User: The target is a type II toxin-antitoxin system VapC family toxin from an Acidobacteriota bacterium.

Target sequence: MRILLDTHVLIWYLEGNQGLSRTNRQKIVDPDNEIFFSLAGFWEIAIKAGTNKLKISRSLSEILQQLSAQSIQVLNIQPGHILQLATLPFHHRDPFDRMMIAQAQVEFLPVLTHDSAFADYGIKLI

Starting nanobody, numbered sequentially along the chain: QVQLVESGGGSVQPGGSLRLSCVVSGYTFGIYAVGWFRQVPGKGLEWVSGIDLEDGHEYYADSVKGRFTISQDNAKNTVYLQMNSLKPEDTAMYYCAAYDKRRAPSLDNAYWGKGTQVTVSS

The predicted pose of the binder on its target:
Amino acid sequence: MRILLDTHVLIWYLEGNQGLSRTNRQKIVDPDNEIFFSLAGFWEIAIKAGTNKLKISRSLSEILQQLSAQSIQVLNIQPGHILQLATLPFHHRDPFDRMMIAQAQVEFLPVLTHDSAFADYGIKLI
Amino acid sequence: QVQLVESGGGSVQPGGSLRLSCVVSGYTFGIYAVGWFRQVPGKGLEWVSGIDLEDGHEYYADSVKGRFTISQDNAKNTVYLQMNSLKPEDTAMYYCAAYDKRRAPSLDNAYWGKGTQVTVSS
């Protein structure tokens, strides 16, 4: 299956954090699954790195190398995603998560996230 | 190589119902989802609904939730959009789109039909 990761799930995966369950980690490493990470999530990391909200031990260039090495594809942002974002009701206010939600809706991508607010948009949660 | 044909559009009064059909044909191997979008002239494309063809997970925009129902008939390679309690705001050209697992996720990579007009007016 094709799976979109939210930012915290990606960070937990890359750092081996126990916040990511063994079952969900196995889904990410399964070669039959295609794993995506939104460019909006990478932008979020760039802005929030080193704050109490988003702690990560790796540089941005190391993260990019790991995405490539782990076959995690970057999902680019397109005008159609921004158009969908503009229509989203405010069940969720974080702009990076709202972009991921819009992308998941129009691209029909299941999302691996621990944020149950994503379900308010009818997205399939893993 | 993949062709989509929408049908079932027409004119109805407010509160009425229509059922749209999207027939997917050609090389359909790898098609994993079908979506419905709509457009009013001079405005952007609005996402309406969709269905994951592998597990049947149904997607709805908040503007249509509770009024529209998406379904599939795999034997006919057809996706339906049942539209109930129609409002003037639902007036638009309705397009279906099909998504192929062998192409990167992108609206530019989806296959599109030519559309079917829905008009809701008294």

Model: Every structure and binding effect described here is predicted by computation, not measured.

User: The first candidate is H57F, in the binder's CDR2. His57 hydrogen-bonds to the backbone of target Gly122 and Lys124 and rests against Lys124. What happens?

Model: Predicted binding is stronger, so this becomes the running best. Phe57 gives up those hydrogen bonds but lies against target Ile123 and Lys124, while binder Asp52 gains a salt bridge to Lys124. A nonpolar ring probably suits the hydrocarbon portions of these target residues.

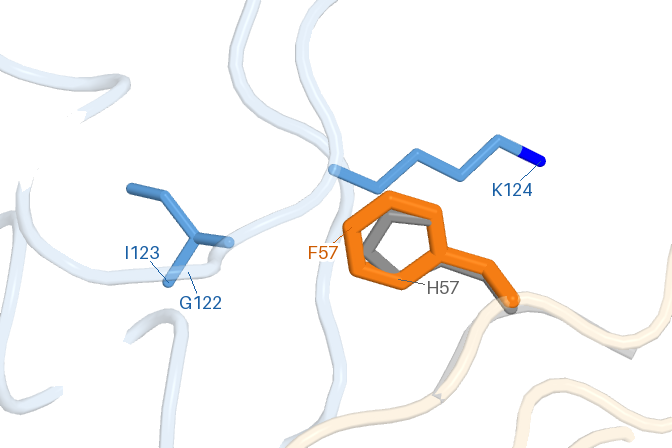
H57F beside target Gly122, Ile123 and Lys124, with the old side chain gray, the new one orange and the target's residues blue. Only one of the repeated predictions is pictured each time, with dashes for its possible hydrogen bonds; only those that persist from model to model count as bonds in the text.

User: What about K101R in CDR3? Lys101 only grazes target Arg2 and Glu34.

Model: Predicted binding is essentially unchanged, and Lys101 stays. Arginine keeps the positive charge and is just as loosely engaged with both residues.

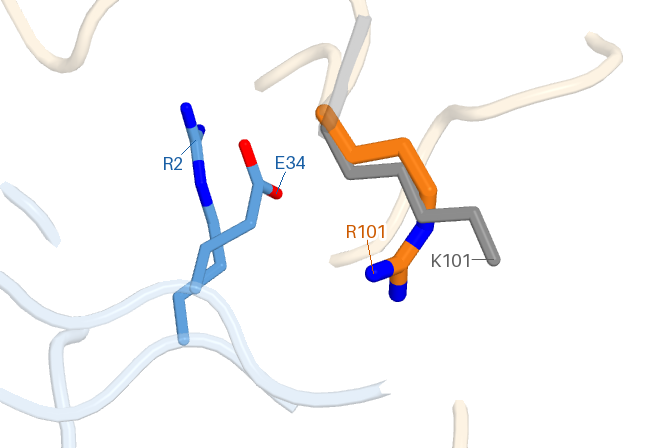
K101R with target Arg2 and Glu34.

User: In CDR2, Tyr59 sits against target Phe108 and Ile123. How does Y59F fare?

Model: It is predicted to bind worse, so tyrosine remains. Phe59 touches the same residues, and the contacts leave the value of the missing hydroxyl unexplained.

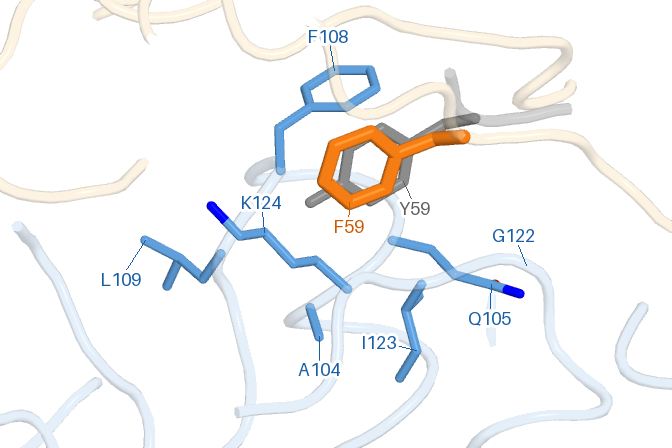
Y59F with nearby target residues, including Phe108 and Ile123.

User: Next is G35N+Y99W. Gly35 in CDR1 brushes target Phe108. Tyr99 in CDR3 contacts target Glu107 and Phe108 and hydrogen-bonds to the Val106 backbone.

Model: The pair is expected to hurt greatly and is dropped. Asn35 takes over the bond to Val106, and Trp99 bonds to Glu107 but leaves Phe108. Binder Tyr32 and Trp47 lose their hydrogen bonds to the target backbone. The added bulk may crowd this patch, though neither replacement can be blamed individually.

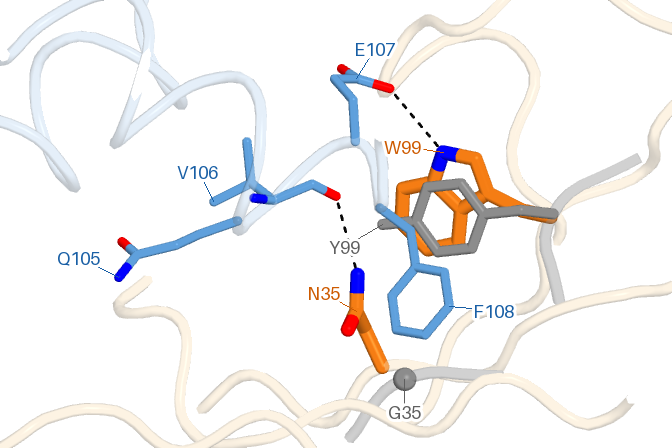
G35N+Y99W with target Gln105, Val106, Glu107 and Phe108.

User: And Y99G, which removes that same tyrosine's side chain from target Val106, Glu107 and Phe108?

Model: Predicted binding is weaker, and the running best stands. Gly99 makes no lasting contact with the target, and binder Asp52 loses its salt bridge. The ring probably fills space beside Phe108 that glycine leaves empty.

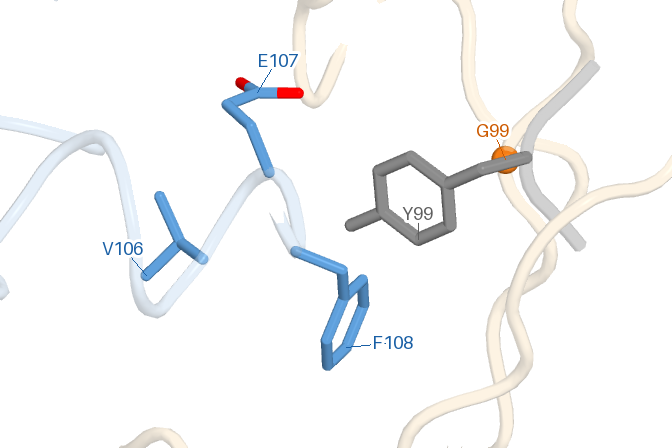
Y99G with target Val106, Glu107 and Phe108.

User: Asp55 in CDR2 forms a salt bridge with target Lys124. What does D55Y do?

Model: This candidate is predicted to bind far more weakly and is set aside. Tyr55 meets target Met1 instead, the salt bridges from binder positions 52 and 55 disappear, and Phe57 shifts from target Ile123 toward Met1 and Pro110. The aspartate seems to hold the loop in place at Lys124.

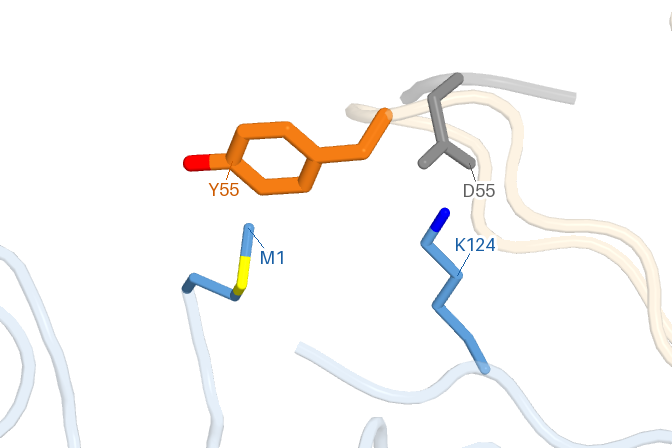
D55Y with target Met1 and Lys124.

User: How about D100W in CDR3, where Asp100 has only a glancing contact with target Arg2?

Model: That is expected to hurt, so Asp100 stays. Tryptophan finds no stable partner on the target, and the salt bridge from binder Asp52 is lost. Aspartate may support the loop's shape or complement Arg2's charge from a distance.

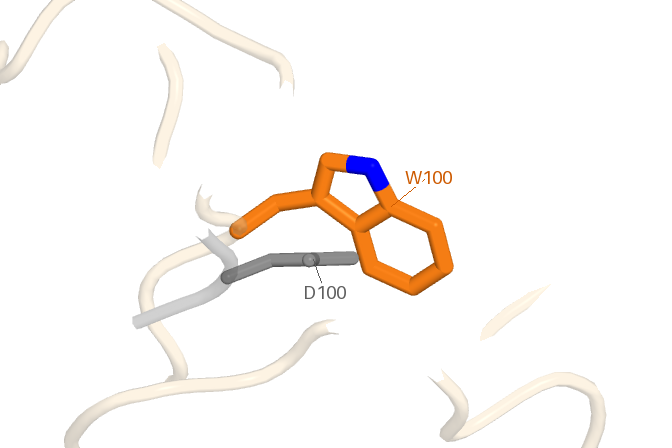
Close-up of D55's fellow aspartate replacement, D100W, with no target residue near enough to be drawn.

User: Now D55E+P105N. Asp55 pairs with target Lys124, and Pro105 in CDR3 nestles among target Arg2, Phe36, Leu75, Glu107 and Leu109.

Model: Predicted binding is much weaker, and neither replacement is kept. Glu55 retains the charge but lies against Met1 without the salt bridge, while Asn105 touches only Leu75. Glutamate may be too long, and polar asparagine may fit proline's largely hydrophobic hollow poorly, but their effects cannot be separated here.

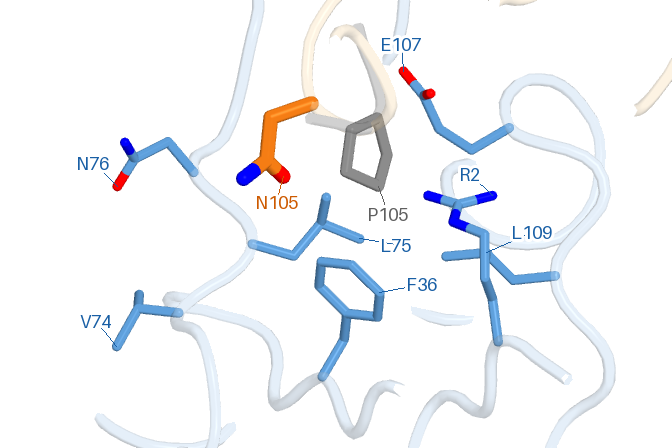
P105N with surrounding target residues, including Arg2, Phe36, Leu75, Glu107 and Leu109.

User: Its CDR3 neighbour Ala104 hardly reaches target Arg2. What comes of A104Y?

Model: The candidate is predicted to bind more tightly and becomes the running best. Tyr104 lies against target Phe36 and Leu75 and hydrogen-bonds to the backbone of Val74 and Asn76. Binder Tyr32 also gains contact with target Phe108. Tyrosine apparently covers nonpolar surface beyond alanine's reach while satisfying polar groups at its edge.

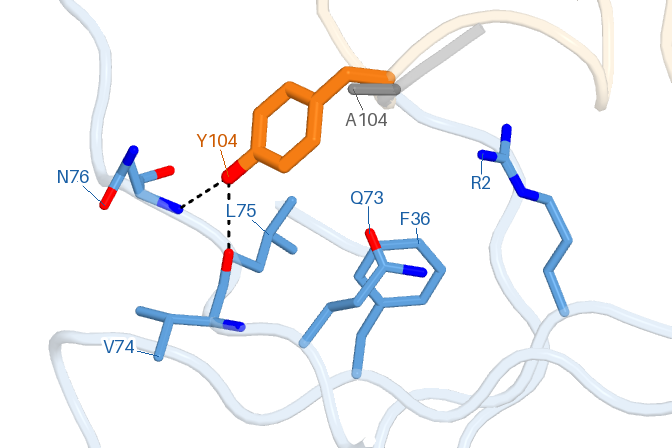
A104Y with nearby target residues, including Phe36, Val74, Leu75 and Asn76.

User: Suppose Y104W then replaces that tyrosine, with its contacts to target Phe36 and Leu75 and its backbone bonds?

Model: Tryptophan is predicted to bind worse, so Tyr104 is retained. Trp104 touches target Phe36, Gln73, Val74 and Leu75, but the hydrogen bonds are gone. This suggests that tyrosine's polar tip matters more than a broader ring.

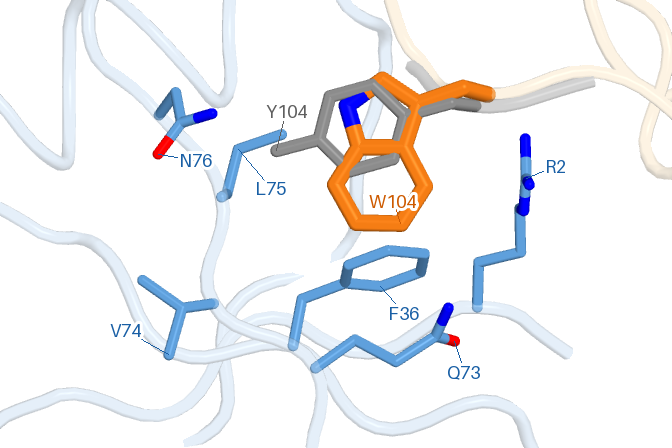
Y104W with nearby target residues, including Phe36, Gln73, Val74 and Leu75.

User: What does K101R do with Tyr104 present? Lys101 still just skims target Arg2 and Glu34.

Model: It makes no appreciable difference to predicted binding, and lysine stays. Arg101 leans on Arg2 and bonds to it through its own backbone, but binder Tyr99 loses packing with target Val106, and binder Leu107 with target Gly80. These changes may cancel out.

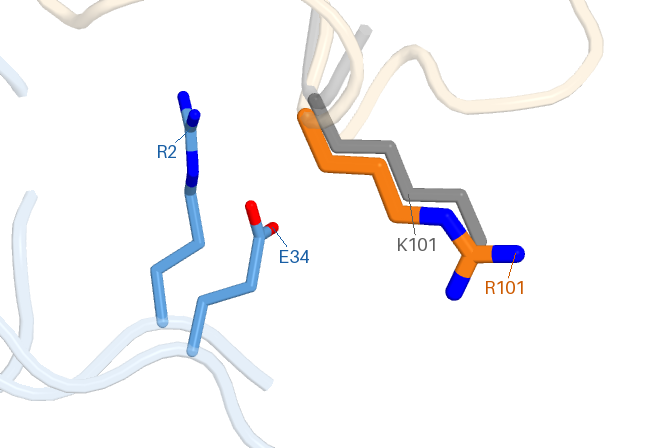
K101R beside target Arg2 and Glu34.

User: In the running best, Asp100 in CDR3 hydrogen-bonds to target Arg2 through its backbone. What about D100R?

Model: It is expected to hurt badly and is not carried forward. Arg100 has no persistent target contact, and binder Tyr32 and Trp47 both come away from target Phe108. Repulsion from Arg2 could contribute, but neutral tryptophan also lowers predicted binding, so aspartate's small size or negative charge probably matters in itself.

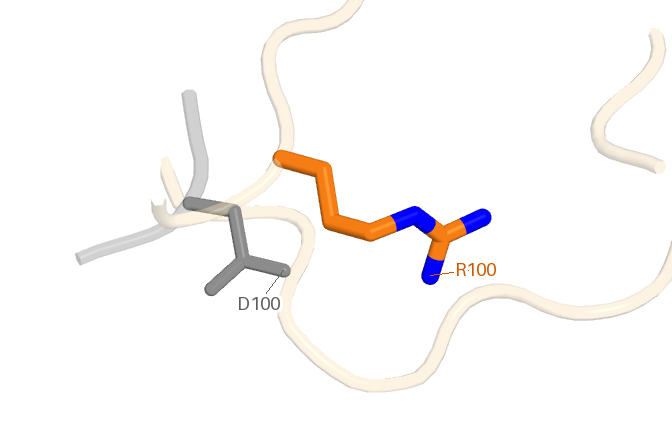
D100R, with no target residue close enough to be drawn.

User: Then G35K, by itself, at the CDR1 glycine that lightly touches target Phe108?

Model: Predicted binding is far weaker, so Gly35 remains. No reliable arrangement of the complex emerges, leaving no contacts to interpret. One possibility, consistent with the candidate containing Asn35, is that this spot has little room for a side chain.

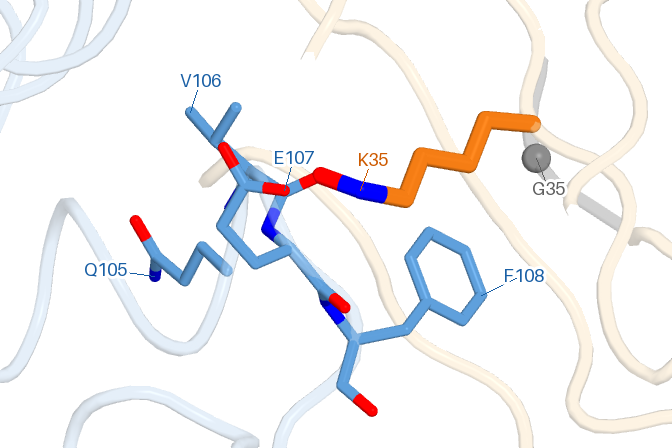
G35K with target Gln105, Val106, Glu107 and Phe108.

User: Consider D52L+Y99F. Asp52 in CDR2 has a salt bridge to target Lys124. Tyr99 in CDR3 touches target Val106, Glu107 and Phe108 and bonds to the Val106 backbone.

Model: Together they are expected to help, and both enter the running best. Leu52 lies against Phe108 and Lys124, while Phe99 keeps only the Phe108 contact. More hydrophobic surroundings for Phe108 may outweigh the lost polar bonds, especially as binder Asp55 still pairs with Lys124. Neither replacement can be credited alone.

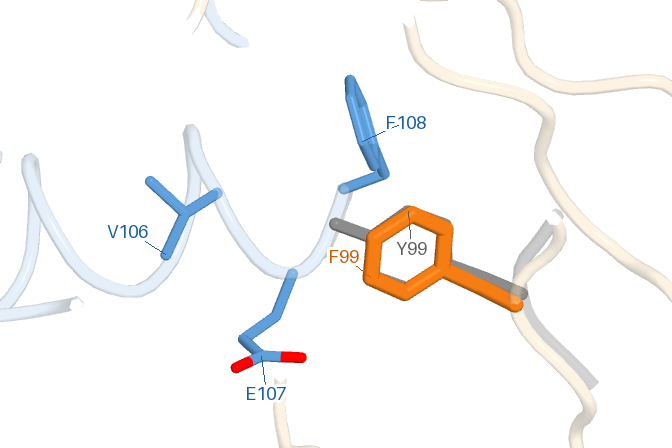
Y99F with target Val106, Glu107 and Phe108.

User: Tyr32 in CDR1 touches target Arg2 and Phe108 and hydrogen-bonds to the Glu107 backbone. How does Y32P compare?

Model: Predicted binding is weaker, so Tyr32 is kept. Pro32 contacts only Arg2, and binder Lys101 and Arg103 lose their backbone bonds to that residue. Proline is probably too short to span the site as tyrosine does.

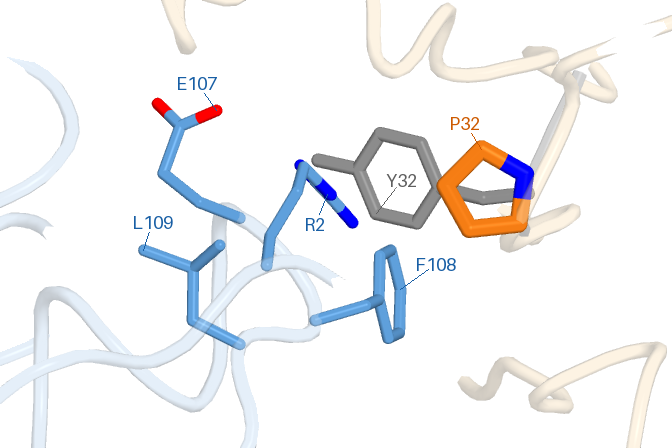
Y32P with target Arg2, Glu107, Phe108 and Leu109.

User: Which design is best overall?

Model: The one carrying D52L+H57F+Y99F+A104Y. It is predicted to bind far better than the starting nanobody, and its interface is modelled with confidence.

Final sequence: QVQLVESGGGSVQPGGSLRLSCVVSGYTFGIYAVGWFRQVPGKGLEWVSGILLEDGFEYYADSVKGRFTISQDNAKNTVYLQMNSLKPEDTAMYYCAAFDKRRYPSLDNAYWGKGTQVTVSS

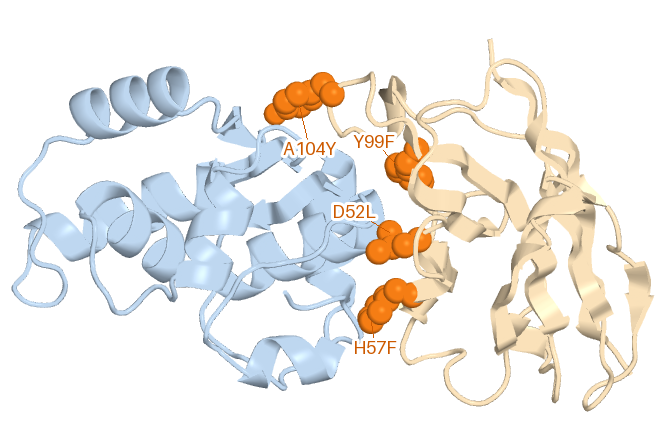
The whole final complex, with the target pale blue, the binder pale orange and the side chains that differ from the start as orange spheres.

User: What does this target want from a binder?

Model: The predictions favor a nonpolar surround for target Phe108, supplied by binder Tyr32, Ala33, Phe37, Trp47, Leu52, Tyr59 and Phe99. Positions 32 and 59 do best with tyrosine among the residues tried, and position 99 favors a ring of moderate size.

At target Ile123 and Lys124, they favor phenylalanine at binder position 57 and a short acidic side chain at 55 for the salt bridge. Near target Phe36 and Leu75, binder Tyr104 combines packing with hydrogen bonds to the target backbone, alongside compact Pro105. The CDR3 backbone also bonds to target Arg2 and Glu107, while binder position 101 accepts lysine or arginine.

The predictions argue against adding bulk at binder Gly35 or Asp100, displacing Asp55, stripping the rings from positions 32 and 99, or giving up Tyr104's hydrogen bonds for a larger ring.